A helical minibinder against a putative zinc-binding protein from Colwelliaceae

The binder covers a mostly helical surface of the target, a putative zinc-binding protein from Colwelliaceae. One helix presents acidic and small polar side chains, and a neighbouring helix offers a more hydrophobic stretch. Every structure and outcome here is a model prediction, and none has been measured.

The target sequence: MKNNKPLVFSCSGCSHLATMANDIALTLDSDGIAEMSCISWLMAASDEKIKAKCLGRKVILIEGCGDSCSQDCLIKAGVNIDAHFNISDLGFIARSASDGSLQENSIAMAHVYAELSRLGLSTT

The starting binder, 66 residues long: SSLEEIEQALKRIYYKITYILLEKKDLSGEEREEYEELHKILETILEAIMKILRRRRERARRKYSN

Predicted complex (target, then binder):
């Protein structure tokens, strides 16, 4: 087991794609594959604090649609994003959060599992 | 709540079966059918749990609005 799990960040929002991104990040944390970091911390922290938190750790970013604030914060701090997922790239149509689908979430989650495995980032 | 904990545990199993069905290349036709059967059963259970939890939240909301 690795001593330093990857960090995972998601976006916050009300669309079902943003909700899917958050669910995936929480699931990775629950699985023990990654450590989910608070989006409000990321938005408030200085560039130096962000860089220090990510130092020596792989970084996973999971975005829904429309908001790149997490990406902007990481790039501004000079943090490399080792795996970057945009849920909208999977062909789902953005809807209200109340219209989310268990099946869509599971398909998105399977894609993330497969890509993290290919990149060597998901060793339980 | 205990039901929320059960939901989360079953959801993780459901996601793992989805991954197996979509990504595992050496799955036999018989194994695929077995996983598909379990997948549908879990989906039905999860949907029922989600409805129950939605009703609980709606009842709590009405209580506070009175």
């Amino acid at each position: 087991m690795k001593n330093n799990k990857p960090l995972v960040f998601s976006c916050s929002g009300c669309s079902h794609l943003a909700t899917m991104a958050n669910d995936i990040a929480l699931t990775l944390d629950s699985d023990g594959i990654a450590e989910m970091s608070c989006i409000s911390w990321l938005m408030a922290a200085s560039d130096e604090k962000i860089k220090a938190k990510c130092l020596g750790r792989k970084v996973i970013l999971i975005e829904g649609c429309g908001d790149s604030c997490s990406q902007d914060c990481l790039i501004k701090a000079g943090v490399n994003i080792d795996a970057h997922f945009n849920i909208s790239d999977l062909g789902f149509i953005a809807r209200s959060a109340s219209d989310g689908s268990l099946q869509e979430n599971s398909i998105a989650m399977a894609h993330v599992y497969a890509e993290l495995s290919r990149l060597g980032l998901s060793t339980t | 709540s205990s039901l929320e904990e059960i939901e989360q545990a079953l959801k993780r199993i459901y996601y793992k079966i989805t991954y197996i069905l979509l990504e595992k290349k050496d799955l036999s036709g018989e194994e695929r059918e077995e996983y598909e059967e379990l997948h549908k059963i879990l989906e039905t259970i999860l949907e029922a749990i989600m409805k129950i939890l939605r009703r609980r939240r709606e009842r709590a909301r009405r209580k506070y609005s009175n």

The binder's first helix makes most of the starting contacts, with its second helix reaching the target's Leu102 and Gln103. Each candidate carries substitutions in the binder and is compared with the current lead, initially the starting design.

The Glu47Met variant's engagement with the target is predicted to fade. The glutamate, on the second helix, has no steady contact, whereas methionine rests against the target's Asp99. A hydrophobic side chain is probably a poor partner for that carboxylate.

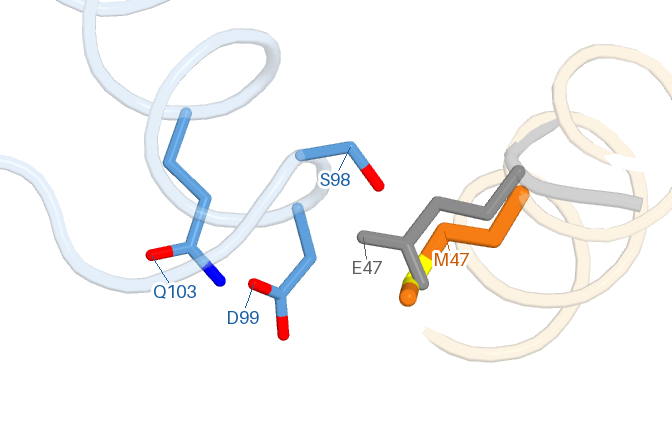
Glu47Met near target Ser98, Asp99 and Gln103, with the old side chain gray, the new one orange and target residues blue. These views use one predicted model apiece and draw its polar contacts as dashes; the description keeps to bonds found in a majority of the models.

The predicted effect of Tyr14Gln/Leu46Met on binding is a large reduction. In the lead, binder Tyr14 lies against target Leu102 and Ser106, and binder Leu46 meets Leu102 from the second helix. The variant has no reliable pose. Disturbing both partners of that leucine may be the cause, but their effects cannot be separated.

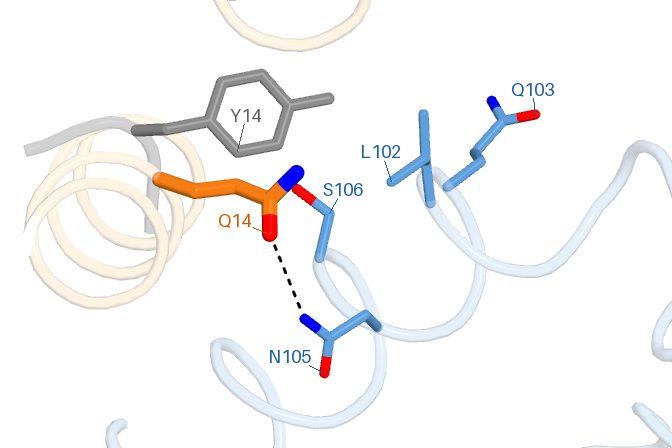
Tyr14Gln with target Leu102, Gln103, Asn105 and Ser106.

If Gln8Arg is applied, binding is expected to go up. The glutamine, on the first helix, has no steady contact, and arginine only grazes target Ser30. That hardly explains the gain, though a positive charge may suit the nearby acidic surface. This becomes the current lead.

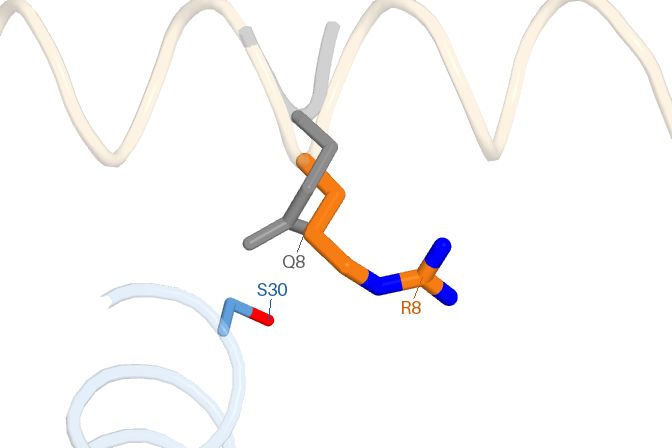
Gln8Arg beside target Ser30.

Following Tyr15Asn, the complex shows impaired predicted binding. The tyrosine bridges both target helices, hydrogen-bonding to Asp23 and packing against it, Thr27, Asn105, Ser106 and Met109. Asparagine reaches only target Ser106, with a hydrogen bond, and seems too short to span the site. Binder Lys11 also loses its salt bridge to target Asp23, and binder Arg12 its packing on target Ser30.

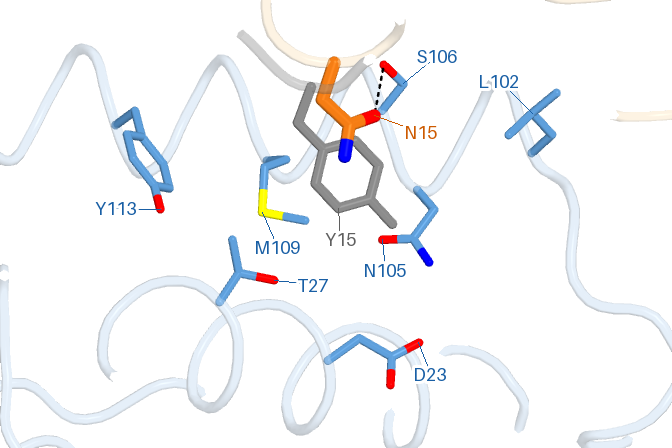
Tyr15Asn among target Asp23, Thr27, Asn105, Ser106 and Met109.

With Leu46Ile/Glu47Val, the modelled association seems to hold. Isoleucine covers target Leu102 as leucine does. Binder Glu47, which in the current lead hydrogen-bonds to target Gln103, gives way to a valine that just brushes Leu102. That bond appears dispensable, and the lead stays.

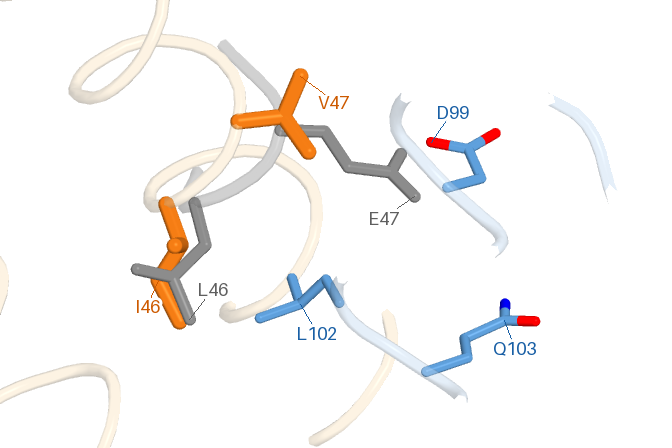
Leu46Ile/Glu47Val near target Asp99, Leu102 and Gln103.

The Glu5Arg/Lys16Arg variant's engagement is predicted to intensify. Binder position 5 has no steady contact before or after. Lysine at 16 only skims target Asp31, Tyr113 and Thr124, while arginine settles against Tyr113, as its flat guanidinium often does on aromatic rings. Binder Arg8 also gains a salt bridge to target Asp23 and a hydrogen bond to Thr27. Either substitution could be responsible, and both are carried forward.

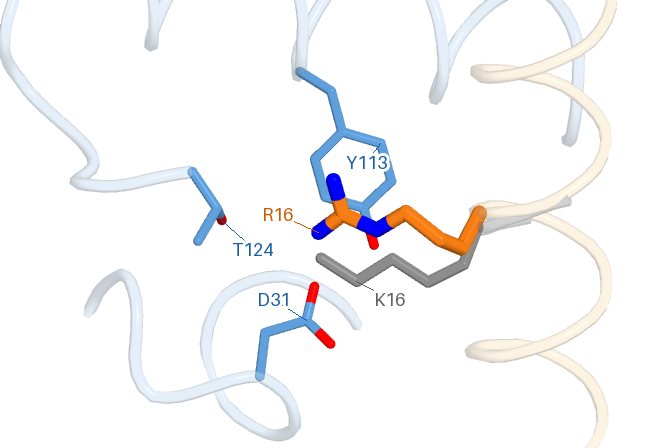
Lys16Arg with target Asp31, Tyr113 and Thr124.

The effect of Arg8Glu/Tyr14Lys, judged against the current lead, is a steep predicted reduction. No dependable pose remains. Glutamate would put a negative charge where arginine pairs with target Asp23, and lysine a positive one where the ring covers target Leu102. Either mismatch could be enough.

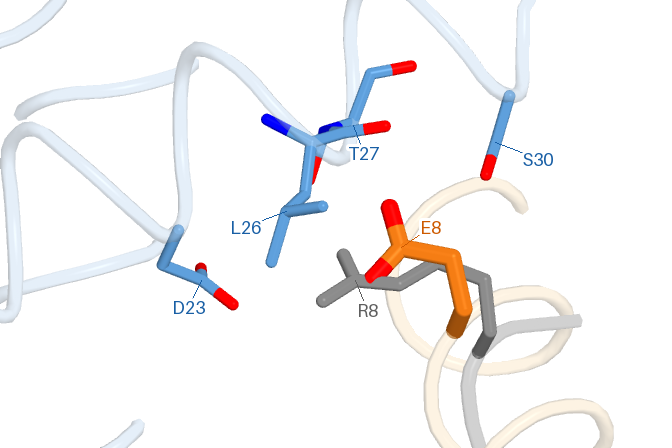
Arg8Glu laid onto the lead's pose, with target Asp23, Leu26, Thr27 and Ser30.

If Leu22Ile/Glu43Asp is applied, binding is expected to stay flat. Isoleucine preserves the leucine's hydrophobic contact with target Ile107. The shorter aspartate gives up the glutamate's hydrogen bond and packing with target Gln103, retaining only a light touch there and on Leu102. Contacts to Gln103 again look expendable, and the lead is unchanged.

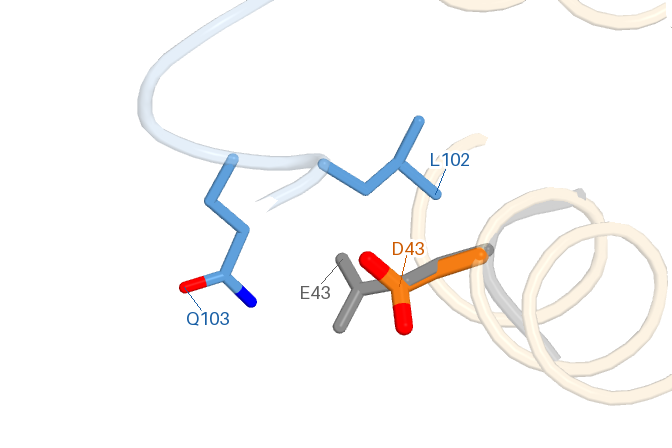
Glu43Asp beside target Leu102 and Gln103.

Following Glu7Ala/Glu23Tyr, the complex shows improved predicted binding. Neither residue at binder position 7 has a steady contact. At binder position 23, glutamate meets only target Ala114, whereas tyrosine spreads over Ala110, His111 and Ala114. A ring covering those small alanines is the likelier source of the gain, although removing negative charge may help too. The pair joins the current lead.

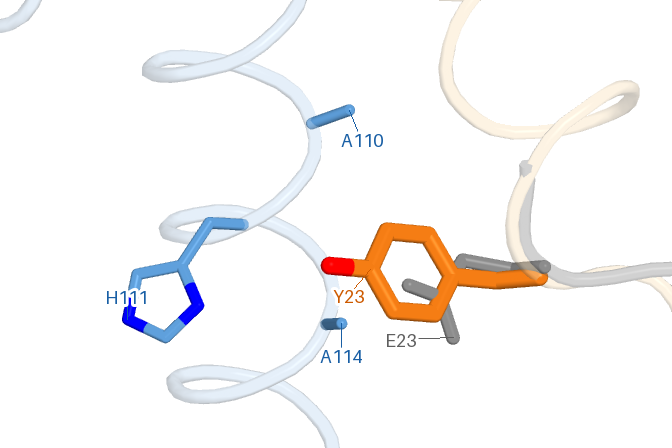
Glu23Tyr against target Ala110, His111 and Ala114.

With Arg8Phe/Tyr19Ser, the modelled association deteriorates sharply. Phenylalanine rests on target Leu26 and Ser30 but cannot make the arginine's bonds to Asp23 and Thr27. Serine keeps target Ala110 while losing the tyrosine's reach to Tyr113 and Ala114. New contacts, from binder Lys11 to target Leu102 and binder Arg12 to target Ser30, apparently cannot offset these changes.

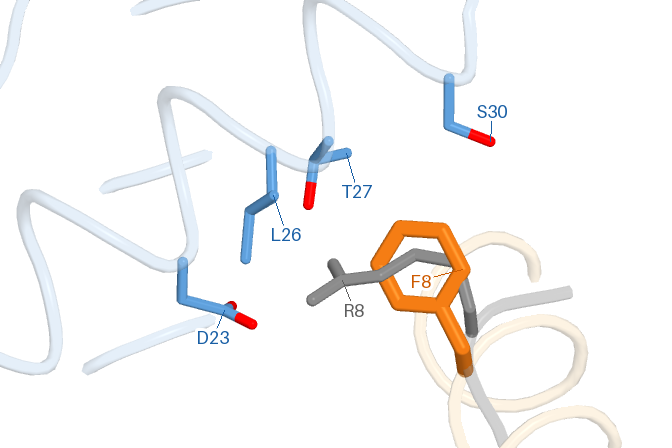
Arg8Phe with target Asp23, Leu26, Thr27 and Ser30.

The Ser65Gly variant's engagement is predicted to remain steady. Neither residue, at the binder's far end, has a lasting target contact. The hydrogen bond from binder Glu47 to target Gln103 disappears without evident cost, and the lead is retained.

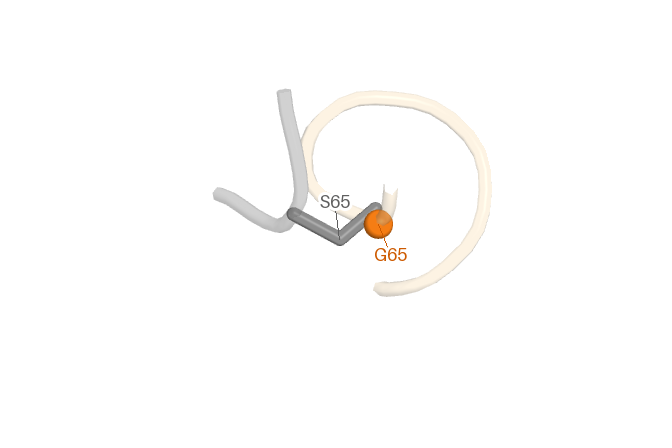
Ser65Gly, with no target residue close enough to draw.

The computed effect of Tyr14Trp/Thr18Val on binding is a large reduction. The variant cannot be placed with confidence. Both original residues meet target Ser106, the threonine through a hydrogen bond that valine cannot form. Tryptophan may also be too bulky beside target Leu102, but neither explanation is isolated.

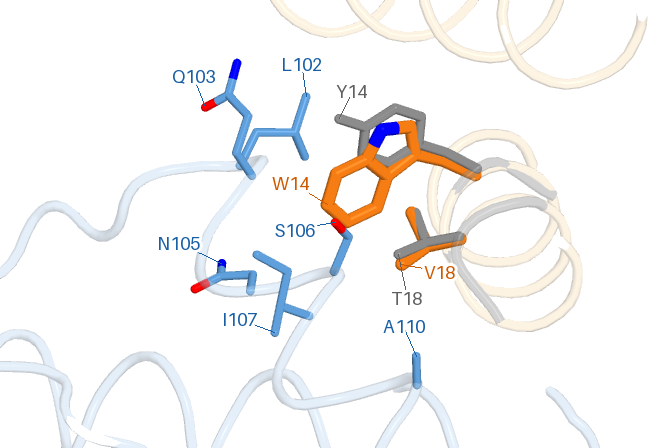
Tyr14Trp/Thr18Val laid onto the lead's pose, with target Leu102, Gln103, Ser106 and Ile107.

If Tyr14Thr/Leu22Ile is applied, binding is expected to fall steeply. Again there is no convincing pose. Binder Leu22 now only grazes target Ala110, and isoleucine was tolerated there earlier, so suspicion falls on threonine, which offers little of the ring's surface to target Leu102 and Ser106.

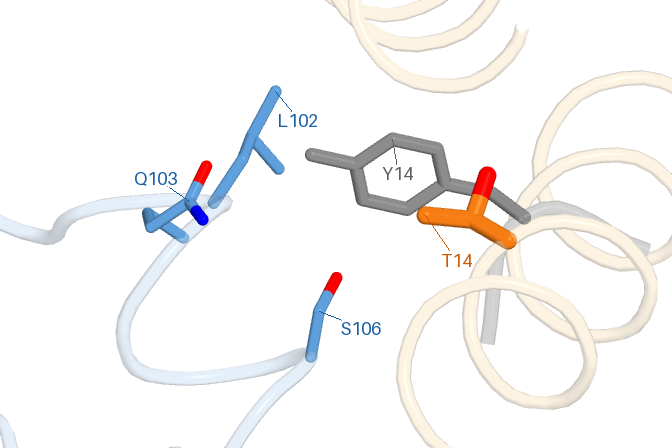
Tyr14Thr near target Leu102, Gln103 and Ser106.

Following Gly29Pro, the complex shows essentially unchanged predicted binding. Neither residue, at the start of the second helix, holds a target contact. Binder Arg12 gains a hydrogen bond to the backbone of target Ser30, while binder Arg8 loses its bonds to target Asp23 and Thr27, so those bonds may not be essential. The lead stands.

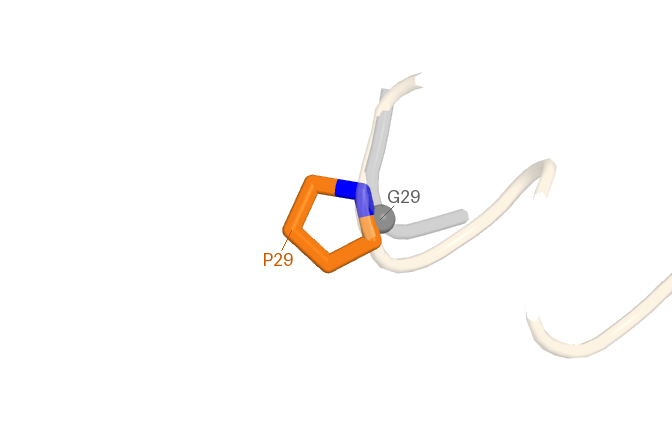
Gly29Pro, with no target residue within drawing distance.

With Tyr15Asn/Tyr23Lys, the modelled association deteriorates greatly. Asparagine again reaches only target Ser106. Lysine hydrogen-bonds to target His111 and keeps Ala114, but leaves Ala110. Binder Arg8 and Lys11 lose their salt bridges to target Asp23, and Arg8 its bond to Thr27, while binder Thr18 and Leu22 pick up target Ile107. Tyr15Asn was harmful alone, and losing a second ring probably compounds it.

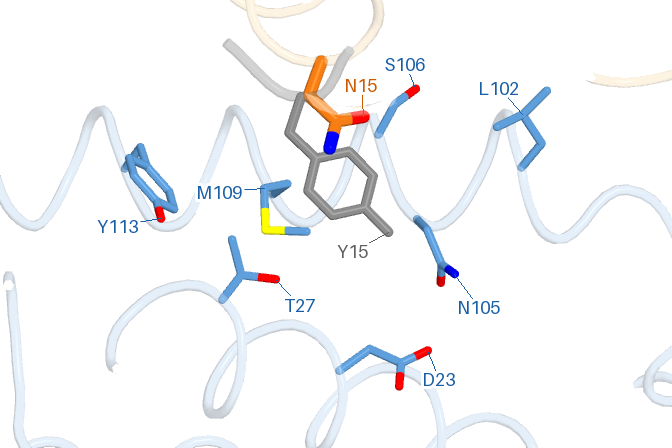
Tyr15Asn with target Asp23, Thr27, Ser106 and Met109.

The Tyr19Leu/Leu22Val variant's engagement is predicted to fade drastically, leaving no trustworthy pose. In the lead, the tyrosine covers target Ala110, Tyr113 and Ala114, while the leucine scarcely meets Ala110. Losing the ring is the more plausible cause, suggesting that hydrophobicity alone is not enough here, though valine may contribute.

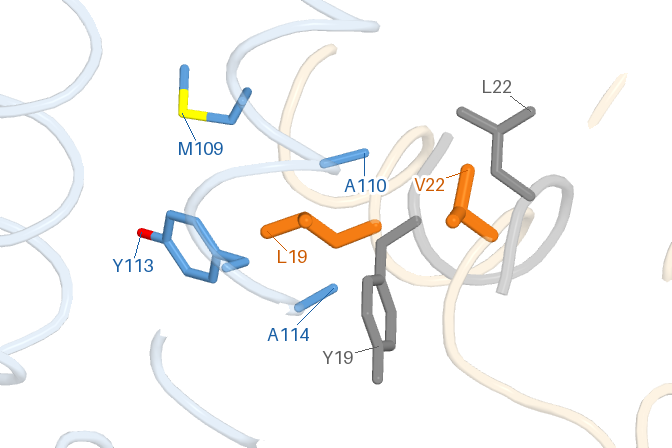
Tyr19Leu/Leu22Val beside target Met109, Ala110, Tyr113 and Ala114.

The effect of Tyr14Phe/Arg54Tyr on binding is a large predicted reduction. Phenylalanine keeps the packing on target Leu102 and Ser106, and position 54 loses only a faint touch on target Asp99. Binder Arg8 releases target Asp23 and Thr27, binder Glu47 releases target Gln103, and binder Thr18 gains target Ile107. Those bonds have been lost harmlessly before, so the contacts do not explain the drop. The missing hydroxyl or the lost positive charge may matter.

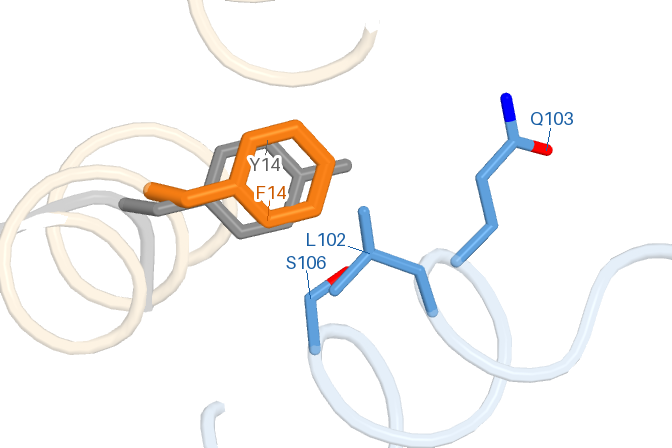
Tyr14Phe with target Leu102, Gln103 and Ser106.

If Arg8Lys/Leu22Ile is applied, binding is expected to go down. Lysine keeps the charge but none of the arginine's contacts with target Asp23, Thr27 and Ser30. Isoleucine brushes target Ile107 instead of Ala110, and binder Thr18 also meets Ile107. Binder Lys11 and Tyr15 lose their bonds to target Asp23, and binder Arg12 its packing on target Ser30. Given the earlier tolerance of isoleucine, arginine may help organise this polar cluster in a way lysine cannot.

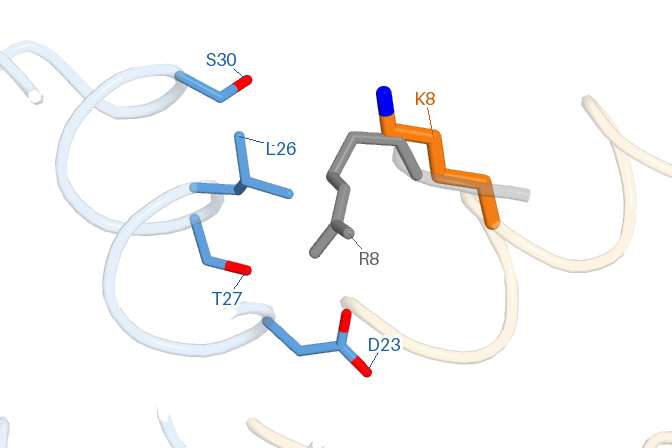
Arg8Lys near target Asp23, Leu26, Thr27 and Ser30.

The best design carries Glu5Arg/Glu7Ala/Gln8Arg/Lys16Arg/Glu23Tyr. It has a confidently modelled interface and is predicted to bind far better than the start.

Its sequence: SSLERIARALKRIYYRITYILLYKKDLSGEEREEYEELHKILETILEAIMKILRRRRERARRKYSN

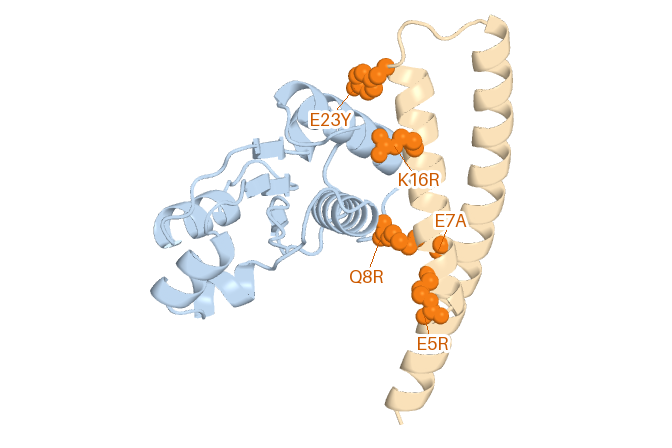
The final complex, with the target pale blue, the binder pale orange and side chains that differ from the start as orange spheres.

For this target, the predictions favor a first helix that presents tyrosines alongside basic residues. Binder Tyr15 bridges the two target helices, Tyr14 covers target Leu102 and Ser106, and binder Tyr19 and Tyr23 cover the patch around target Ala110 and Ala114. Every candidate replacing one of these rings is predicted to bind worse, even with another aromatic at 14, although only position 15 was changed alone. Binder Thr18, which hydrogen-bonds to target Ser106, is worth keeping on more limited evidence.

On the acidic side, the predictions favor binder Arg8 and Lys11 facing target Asp23, and binder Arg12 facing target Asp31, with binder Arg16 against target Tyr113 nearby. The binder's second helix looks more forgiving: leucine or isoleucine serves at 46, and the hydrogen bonds from 43 and 47 to target Gln103 seem optional. The changes to avoid are shrinking the tyrosines, giving up arginine at binder position 8, and placing methionine at 47 against the target's Asp99.